Interviewer: What surface of the target does the binder cover?

Designer: A largely nonpolar patch of helices and adjoining loops on a peptidase C39-like domain-containing protein from Alphaproteobacteria. The binder, a 72-residue minibinder, meets it with three strands, a loop and part of its first helix.

Interviewer: The target's sequence is: MTSMTTYTDRHRRTYRTYKQKTQVTCGPACCLIMWANVHQADPIADEGGVIALSRAFPKPWNPHTGAEINNLSAVLRNMAVPNEVATYTDRGALRAELDRRVAFRKPALAFAEWEVDAAVVGHFVVVGFANARADEWTILDPLHGPQEVTGIPAYYPITDDPEPPVLRFTGAVAFTL

The starting binder is: MSEFEKLKKGLKEIKSIEDAKKFVKEVKEKYGDDVEVHLNEFDEKSVLIELKTSEGKALLIIFPEEPKEELQ

Folding the sequences together gives this model.
């Protein structure tokens, strides 16, 4: 698919990335990113197909509110990406589990929030690499692009915005099995 | 063009559920056990085709476009 591109991190790992088509399609876009990195291929499918598939399961994608993580988990499972949803209220536990479970070709889908003009907005990203001890994280963000960051579970996205909001993981994650 | 690339090209040309079913039938008939192809239908609107060969994997998810009503 011509909409997929690649990103090579500082350790020479190559990830497949995808740019979401609308402000509310980050969840469906992350499903494509998850599939592409698990299977090391470019999907022919697009966001419309993923959105359509979401309707087969509870709480499907909604053009007003976007996606819900348990729905995306069911979508991913039916896209041949076996996964497990977990929710962590403790940031140390979240960091430890991301570090332990995320590996090359075993990405995680993470639900996050960021503050824009005193509003809280949900956003999905993919964690492609995690090393909590080194504080090294590769985030395949369908909105802001792929980037290597520090400070997970919270960080300032790398953008051309002079005042980027902090992006904070809620603790809800779908881990590739 | 490899056989896998030909199959991917065929997948990209599928525009309807009927075409998807025909494609899967033809692939099973032509390639037998050399190509793993699965079709799953979800509600009246979505079809998923999973294709696996020794050369690679492909995924197609399609839904039929609803007939376009006259605008006037």
């Amino acid at each position: 698919m011509t909409s997929m591109t690649t990103y090579t991190d500082r350790h020479r790992r190559t990830y497949r990335t995808y740019k979401q088509k609308t402000q509310v399609t980050c969840g469906p876009a992350c499903c494509l990113i998850m599939w592409a990195n698990v299977h090391q291929a470019d999907p022919i499918a697009d966001e419309g197909g993923v959105i359509a598939l979401s309707r087969a399961f509870p709480k499907p994608w909604n053009p007003h509110t976007g996606a819900e993580i348990n729905n995306l988990s069911a979508v991913l499972r039916n896209m041949a990406v076996p996964n497990e949803v977990a929710t962590y209220t403790d940031r140390g536990a979240l960091r430890a589990e991301l570090d332990r479970r995320v590996a090359f070709r075993k990405p995680a889908l993470a639900f996050a929030e960021w503050e824009v003009d005193a509003a809280v907005v949900g956003h999905f990203v993919v964690v492609g690499f995690a090393n909590a001890r080194a504080d090294e994280w590769t985030i395949l963000d369908p909105l802001h692009g792929p980037q290597e960051v520090t400070g997970i579970p919270a960080y300032y996205p790398i953008t051309d915005d002079p005042e980027p909001p902090v992006l904070r993981f809620t603790g809800a994650v779908a881990f590739t099995l | 063009m490899s056989e896998f690339e030909k199959l991917k090209k065929g997948l990209k040309e599928i525009k309807s559920i009927e075409d998807a079913k025909k494609f899967v039938k033809e692939v099973k008939e032509k390639y037998g056990d050399d190509v793993e192809v699965h079709l799953n239908e979800f509600d009246e609107k979505s079809v998923l085709i999973e294709l696996k060969t020794s050369e690679g994997k492909a995924l197609l998810i399609i839904f039929p476009e609803e007939p376009k009503e006259e605008l006037q």

How are the swaps judged?

Designer: The structures and all effects on binding come from a model's predictions, and none is measured. Each variant carries one swap in the binder and is compared with the template, the best design up to that point.

Interviewer: Take serine 46 to valine, in the second strand, where the serine rests against the target's Ala52.

Designer: The swap is predicted to boost binding greatly, and this variant becomes the template. Valine touches the same alanine. It probably offers a better nonpolar match than a hydroxyl does, and its branched side chain suits a strand.

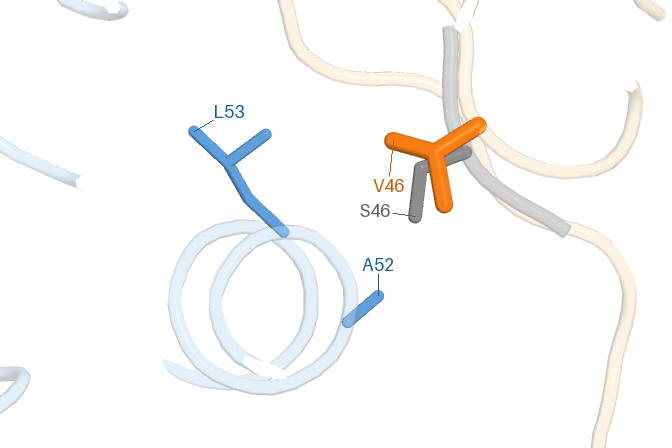
Serine 46 to valine near Ala52 and Leu53, with the old side chain gray, the new one orange and target residues blue. Only one of the repeated predictions is pictured each time, with dashes for its possible hydrogen bonds; only those that persist from model to model count as bonds in the text.

Interviewer: What about leucine 59 to arginine? This third-strand leucine packs against the target's Trp35 and Met79, with backbone hydrogen bonds to Ile44 and Ala45.

Designer: That variant is far less likely to bind, by the model, so the leucine stays. No reliable binding arrangement emerges, leaving no new contacts to describe. Burying a charge between tryptophan and methionine is presumably costly.

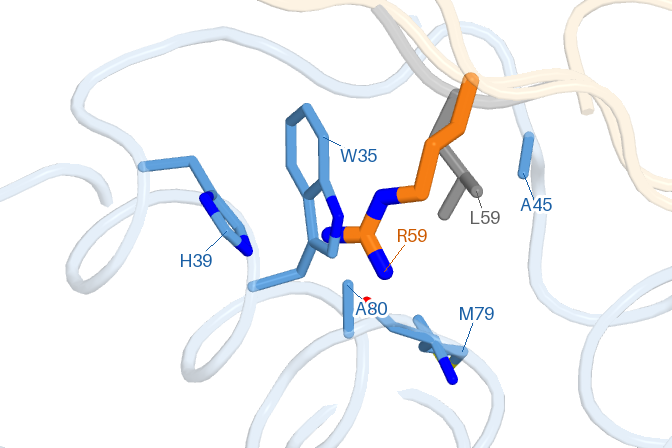
Leucine 59 to arginine, laid onto the earlier design's pose, near the target's Trp35, His39 and Met79.

Interviewer: Next door is alanine 58 to glycine. The alanine only grazes the target's Trp35 and Ile44.

Designer: The modelled interaction gets weaker, and the template stands. Glycine retains only the faint touch on Trp35. Its flexibility may loosen a strand that pairs with the target's backbone.

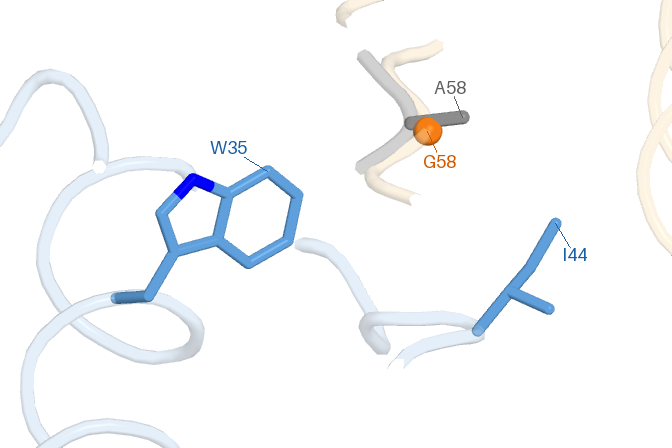
Alanine 58 to glycine, with the target's Trp35 and Ile44.

Interviewer: And lysine 12 to arginine, in the first helix, where the lysine lies against the target's Met1 and Ile44?

Designer: Predicted binding hardly moves, so the lysine remains. Arginine keeps Ile44 and lets go of Met1. Either long, positive side chain can apparently lay its carbon stem on the isoleucine.

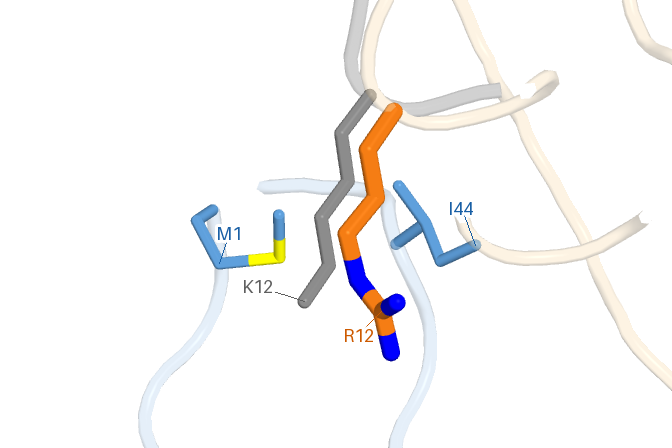
Lysine 12 to arginine, with the target's Met1 and Ile44.

Interviewer: In the second strand, Leu48 packs against the target's Met79. What happens with leucine 48 to lysine?

Designer: It is computed to be unfavorable and is dropped. Lysine gives up Met79 and hydrogen-bonds to the backbone of the target's Asn78, while the binder's Leu59 picks up Ala45. The new bond may not repay the cost of placing a charge near nonpolar surface.

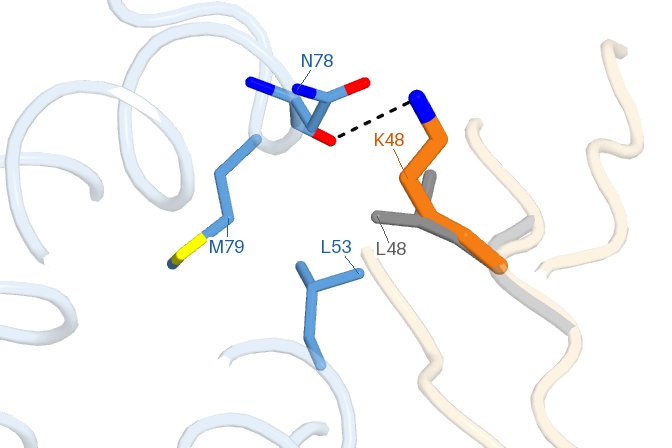
Leucine 48 to lysine, with the target's Leu53, Asn78 and Met79.

Interviewer: Then phenylalanine 42 to tyrosine. That first-strand ring sits against the target's Leu53, Ala56, Phe57 and Asn78.

Designer: This is predicted to improve binding, and Tyr42 joins Val46 in the template. The ring keeps all its neighbors and adds a hydrogen bond to Asn78. The gain likely comes from a hydroxyl finding a polar partner without disturbing the packing.

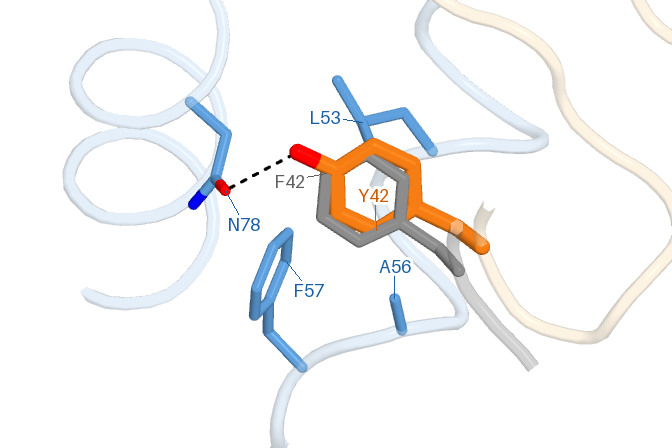
Phenylalanine 42 to tyrosine, with the target's Leu53, Ala56, Phe57 and Asn78.

Interviewer: How does leucine 48 to isoleucine fare, again starting from the contact with the target's Met79?

Designer: The modelled interaction weakens, so leucine is kept. Isoleucine packs against the target's Leu53 and Asn78 instead. Among other shifts, the binder's Ile61 gains Val50 but loses Met79 and a backbone bond to Ile44. Equal size with different branching seems enough to disturb the neighbors' fit.

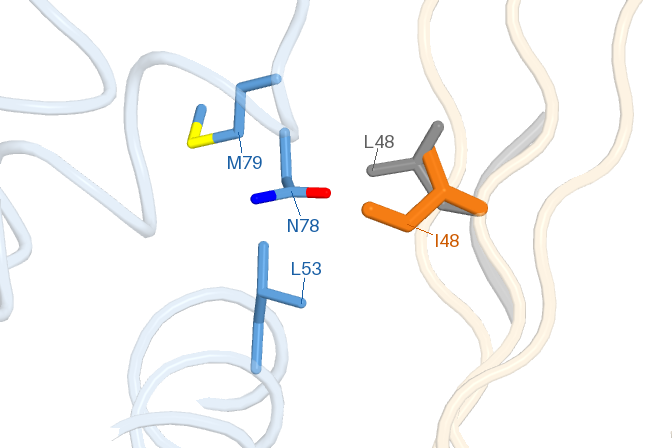
Leucine 48 to isoleucine, with the target's Leu53, Asn78 and Met79.

Interviewer: Consider phenylalanine 63 to tyrosine, in the loop after the third strand. The ring lies over the target's Gly48, Gly49 and Ala52.

Designer: It is computed to be favorable, and Tyr63 enters the template. Tyrosine still covers that flat stretch of helix and now also packs against and hydrogen-bonds to the target's Asp46. That added anchor plausibly outweighs the binder's Ile61 losing Met79 and its backbone bond to Ile44.

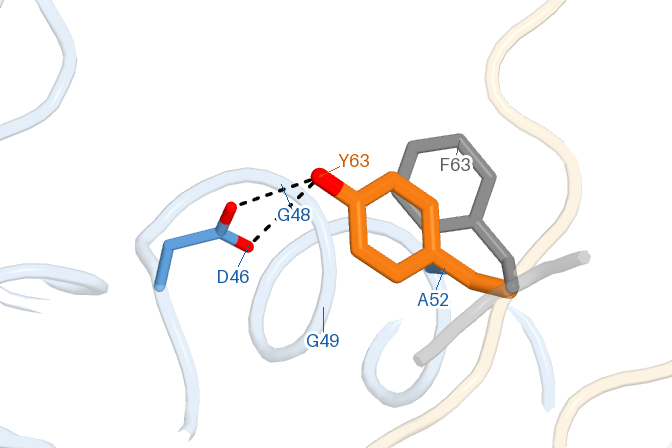
Phenylalanine 63 to tyrosine, with the target's Asp46, Gly48, Gly49 and Ala52.

Interviewer: What of tyrosine 42 to arginine? The tyrosine covers the target's Leu53, Ala56 and Phe57 and hydrogen-bonds to Asn78.

Designer: Arginine is predicted to diminish binding, so tyrosine holds its place. The bond to Asn78 and the contact with Leu53 survive, but Ala56 and Phe57 are lost. Despite some added packing elsewhere, the hydrogen bond seems to need the ring alongside it.

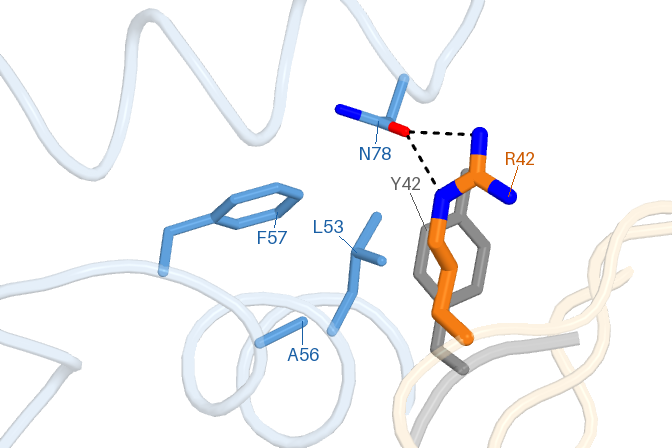
Tyrosine 42 to arginine, with the target's Leu53, Ala56, Phe57 and Asn78.

Interviewer: And glutamate 50 to asparagine? That second-strand glutamate just brushes the target's Ala80.

Designer: The computed effect is neutral, and the template is unchanged. Asparagine lightly touches the target's Asn78, Met79 and Ala80, and the binder's Ile61 regains its backbone bond to Ile44. The charge at this edge position appears to matter little.

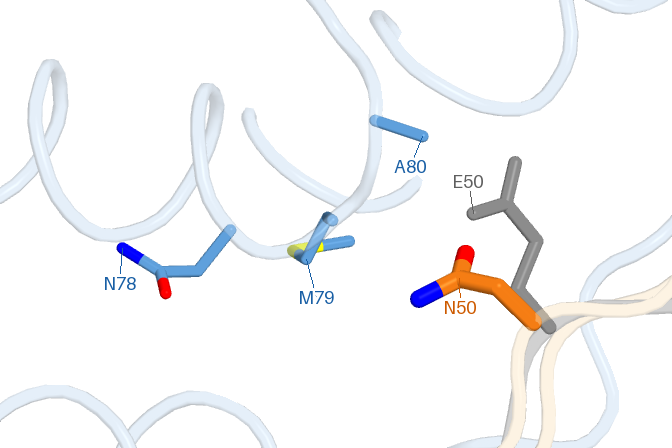
Glutamate 50 to asparagine, with the target's Asn78, Met79 and Ala80.

Interviewer: Now leucine 48 to threonine, where the leucine leans on the target's Met79.

Designer: The variant is about as likely to bind, by the model, and is not adopted. Threonine merely skims the target's Leu53 and Asn78. Meanwhile the binder's Val46 reaches Leu53, and its Glu66 forms a salt bridge with the target's Arg55, which may compensate. Losing Met79 therefore cannot alone explain the lysine and isoleucine results.

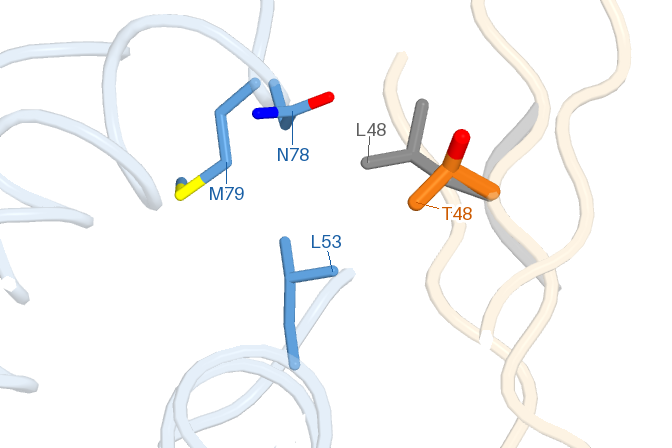
Leucine 48 to threonine, with the target's Leu53, Asn78 and Met79.

Interviewer: What does lysine 28 to arginine do? It sits in the second helix, with no lasting contact to the target.

Designer: The modelled interaction stays level, and lysine is retained. Arginine also stays clear of the target. The salt bridge from the binder's Glu66 to Arg55 appears here too without an evident benefit, so it is probably worth little by itself.

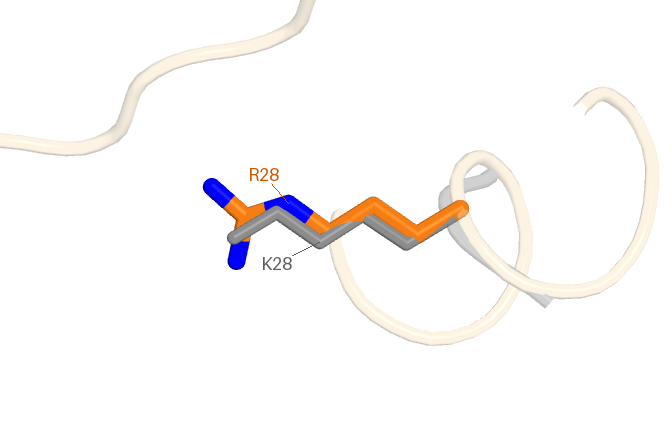
Lysine 28 to arginine, with no target residue close enough to be drawn.

Interviewer: Take leucine 59 to tyrosine. The leucine touches the target's Trp35 and Met79 and pairs with the backbone of Ile44.

Designer: It is predicted to impair binding severely and is discarded. Tyrosine keeps those contacts and even hydrogen-bonds to the backbone of the target's Asn78, so its own contacts don't explain the drop. The binder's Leu48 does shift from Met79 to Leu53, hinting at crowding. Together with arginine, this suggests a site that wants a compact, nonpolar side chain.

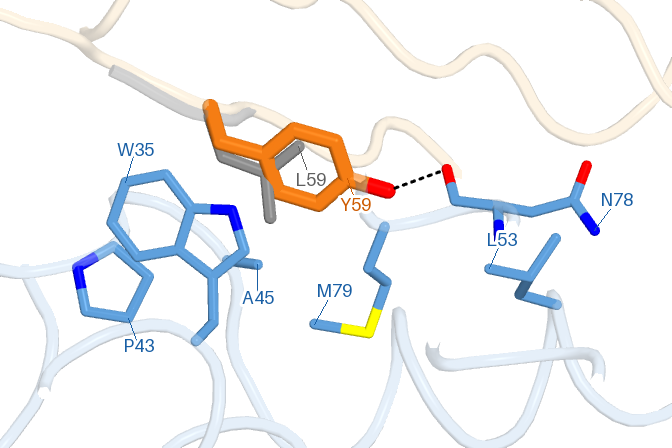
Leucine 59 to tyrosine, with target residues including Trp35, Asn78 and Met79.

Interviewer: And isoleucine 61 to phenylalanine, further along that strand, where the isoleucine sits on the target's Ala45 and Gly49?

Designer: This variant is less likely to bind, by the model, so isoleucine stays. The ring extends to the target's Val50, Leu53 and Met79, but the binder's Leu48 loses Met79 and its Tyr63 stops packing against Asp46. The extra bulk seems to gain contacts at its neighbors' expense.

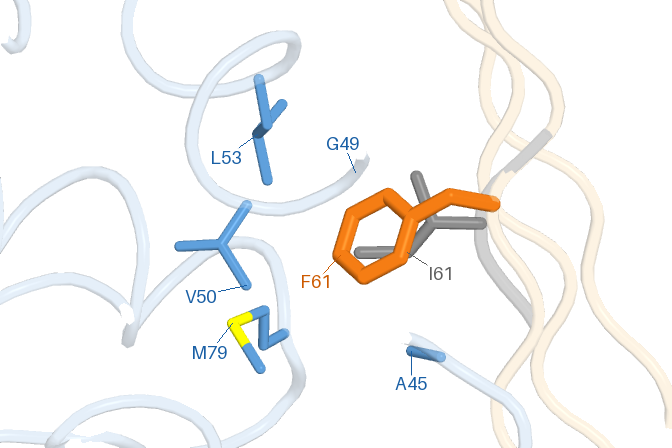
Isoleucine 61 to phenylalanine, with the target's Ala45, Gly49, Val50, Leu53 and Met79.

Interviewer: How about alanine 58 to aspartate? In this template, the alanine makes only glancing contact with the target's Trp35.

Designer: Binding is predicted to be much the same, and alanine remains. Aspartate packs against the target's Ile44 and hydrogen-bonds to its backbone. That bond may just offset the cost of partly shielding a charge from water.

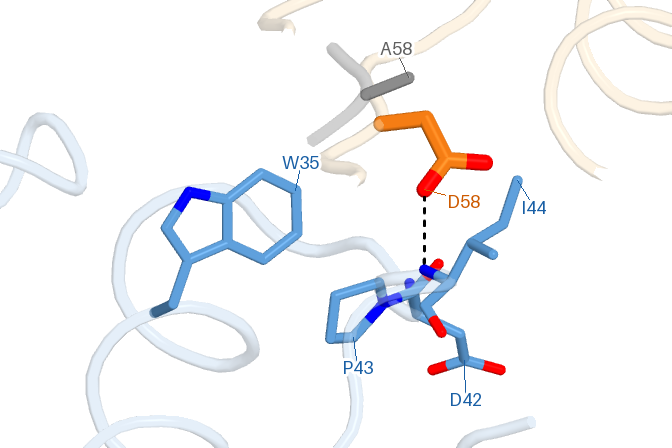
Alanine 58 to aspartate, with the target's Trp35, Asp42, Pro43 and Ile44.

Interviewer: What follows from leucine 48 to proline, at the strand position facing the target's Met79?

Designer: The modelled interaction gets much weaker, and the template stands. Proline hardly reaches the target's Asn78 and loses Met79. Since threonine tolerates that loss, the likelier cause is the backbone: proline lacks the amide hydrogen used in strand pairing and may distort the sheet.

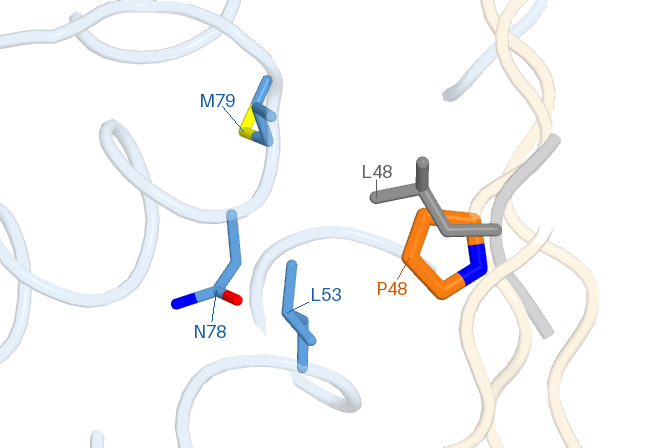
Leucine 48 to proline, with the target's Leu53, Asn78 and Met79.

Interviewer: And alanine 58 to arginine, starting from that light touch on the target's Trp35?

Designer: It is computed to be strongly unfavorable and is left out. Arginine packs against the target's Ile44 without aspartate's hydrogen bond. The contacts don't account for so large a drop, though a long, positive side chain may fit poorly where short ones manage.

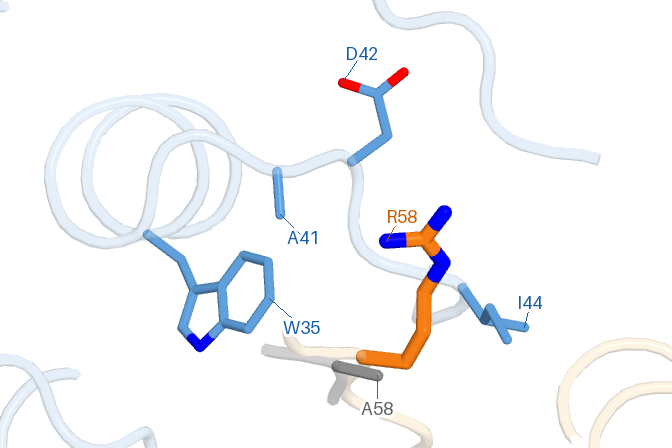
Alanine 58 to arginine, with the target's Trp35, Ala41, Asp42 and Ile44.

Interviewer: What about lysine 8 to leucine, in the first helix, at the fringe of the target's Ile44?

Designer: No real change in binding is predicted, so lysine stays. Leucine also only grazes Ile44, and the binder's Ile61 recovers its backbone bond to that residue. The position is probably too peripheral for a nonpolar side chain to pay off.

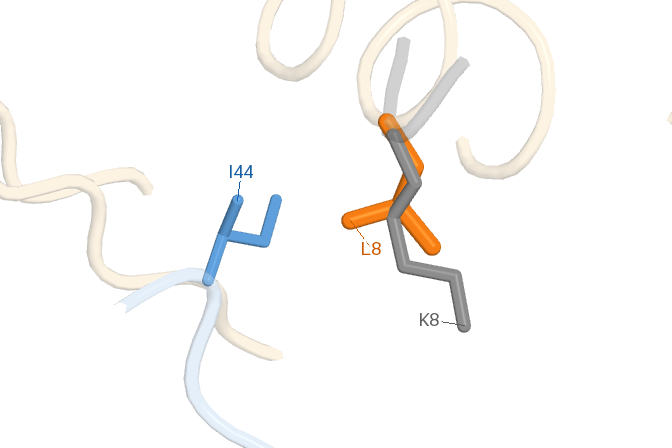
Lysine 8 to leucine, with the target's Ile44.

Interviewer: Which design comes out best overall?

Designer: The one combining serine 46 to valine, phenylalanine 42 to tyrosine and phenylalanine 63 to tyrosine. It is far more likely to bind than the starting design, by the model, and its interface is predicted with confidence.

Its sequence is: MSEFEKLKKGLKEIKSIEDAKKFVKEVKEKYGDDVEVHLNEYDEKVVLIELKTSEGKALLIIYPEEPKEELQ

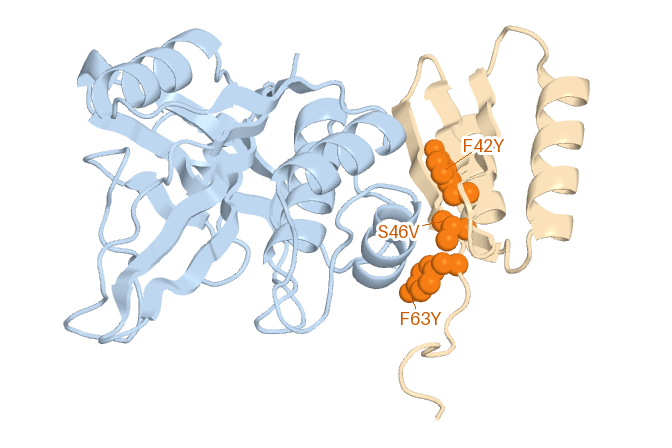
The final complex, with the target pale blue, the binder pale orange and the side chains that differ from the start as orange spheres.

Interviewer: So what does this target want from a binder?

Designer: The predictions favor closely fitting nonpolar side chains in the middle. On the binder, that means valine at 46 against the target's Ala52, leucine at 59 against Trp35 and Met79, and isoleucine at 61 over Ala45 and Gly49. Leucine suits 48, although threonine does about as well. At 42 and 63 they favor tyrosine, whose ring covers the surface while its hydroxyl can reach the target's Asn78 or Asp46.

The third strand's backbone pairing with the target's Ile44 persists in the final model, as does packing on that residue by the binder's Leu11, Lys12 and Leu60. The binder's Lys57 also keeps its hydrogen bond to the target's His39. Position 58 does best with a short side chain, alanine or aspartate, while the swaps at 8, 12, 28 and 50 make little predicted difference.

The predictions disfavor arginine at 42, 58 or 59, lysine or isoleucine at 48, and bulky rings at 59 or 61. They also argue against loosening or kinking the strands with glycine at 58 or proline at 48. Extra contacts are most promising when they leave the existing fit intact.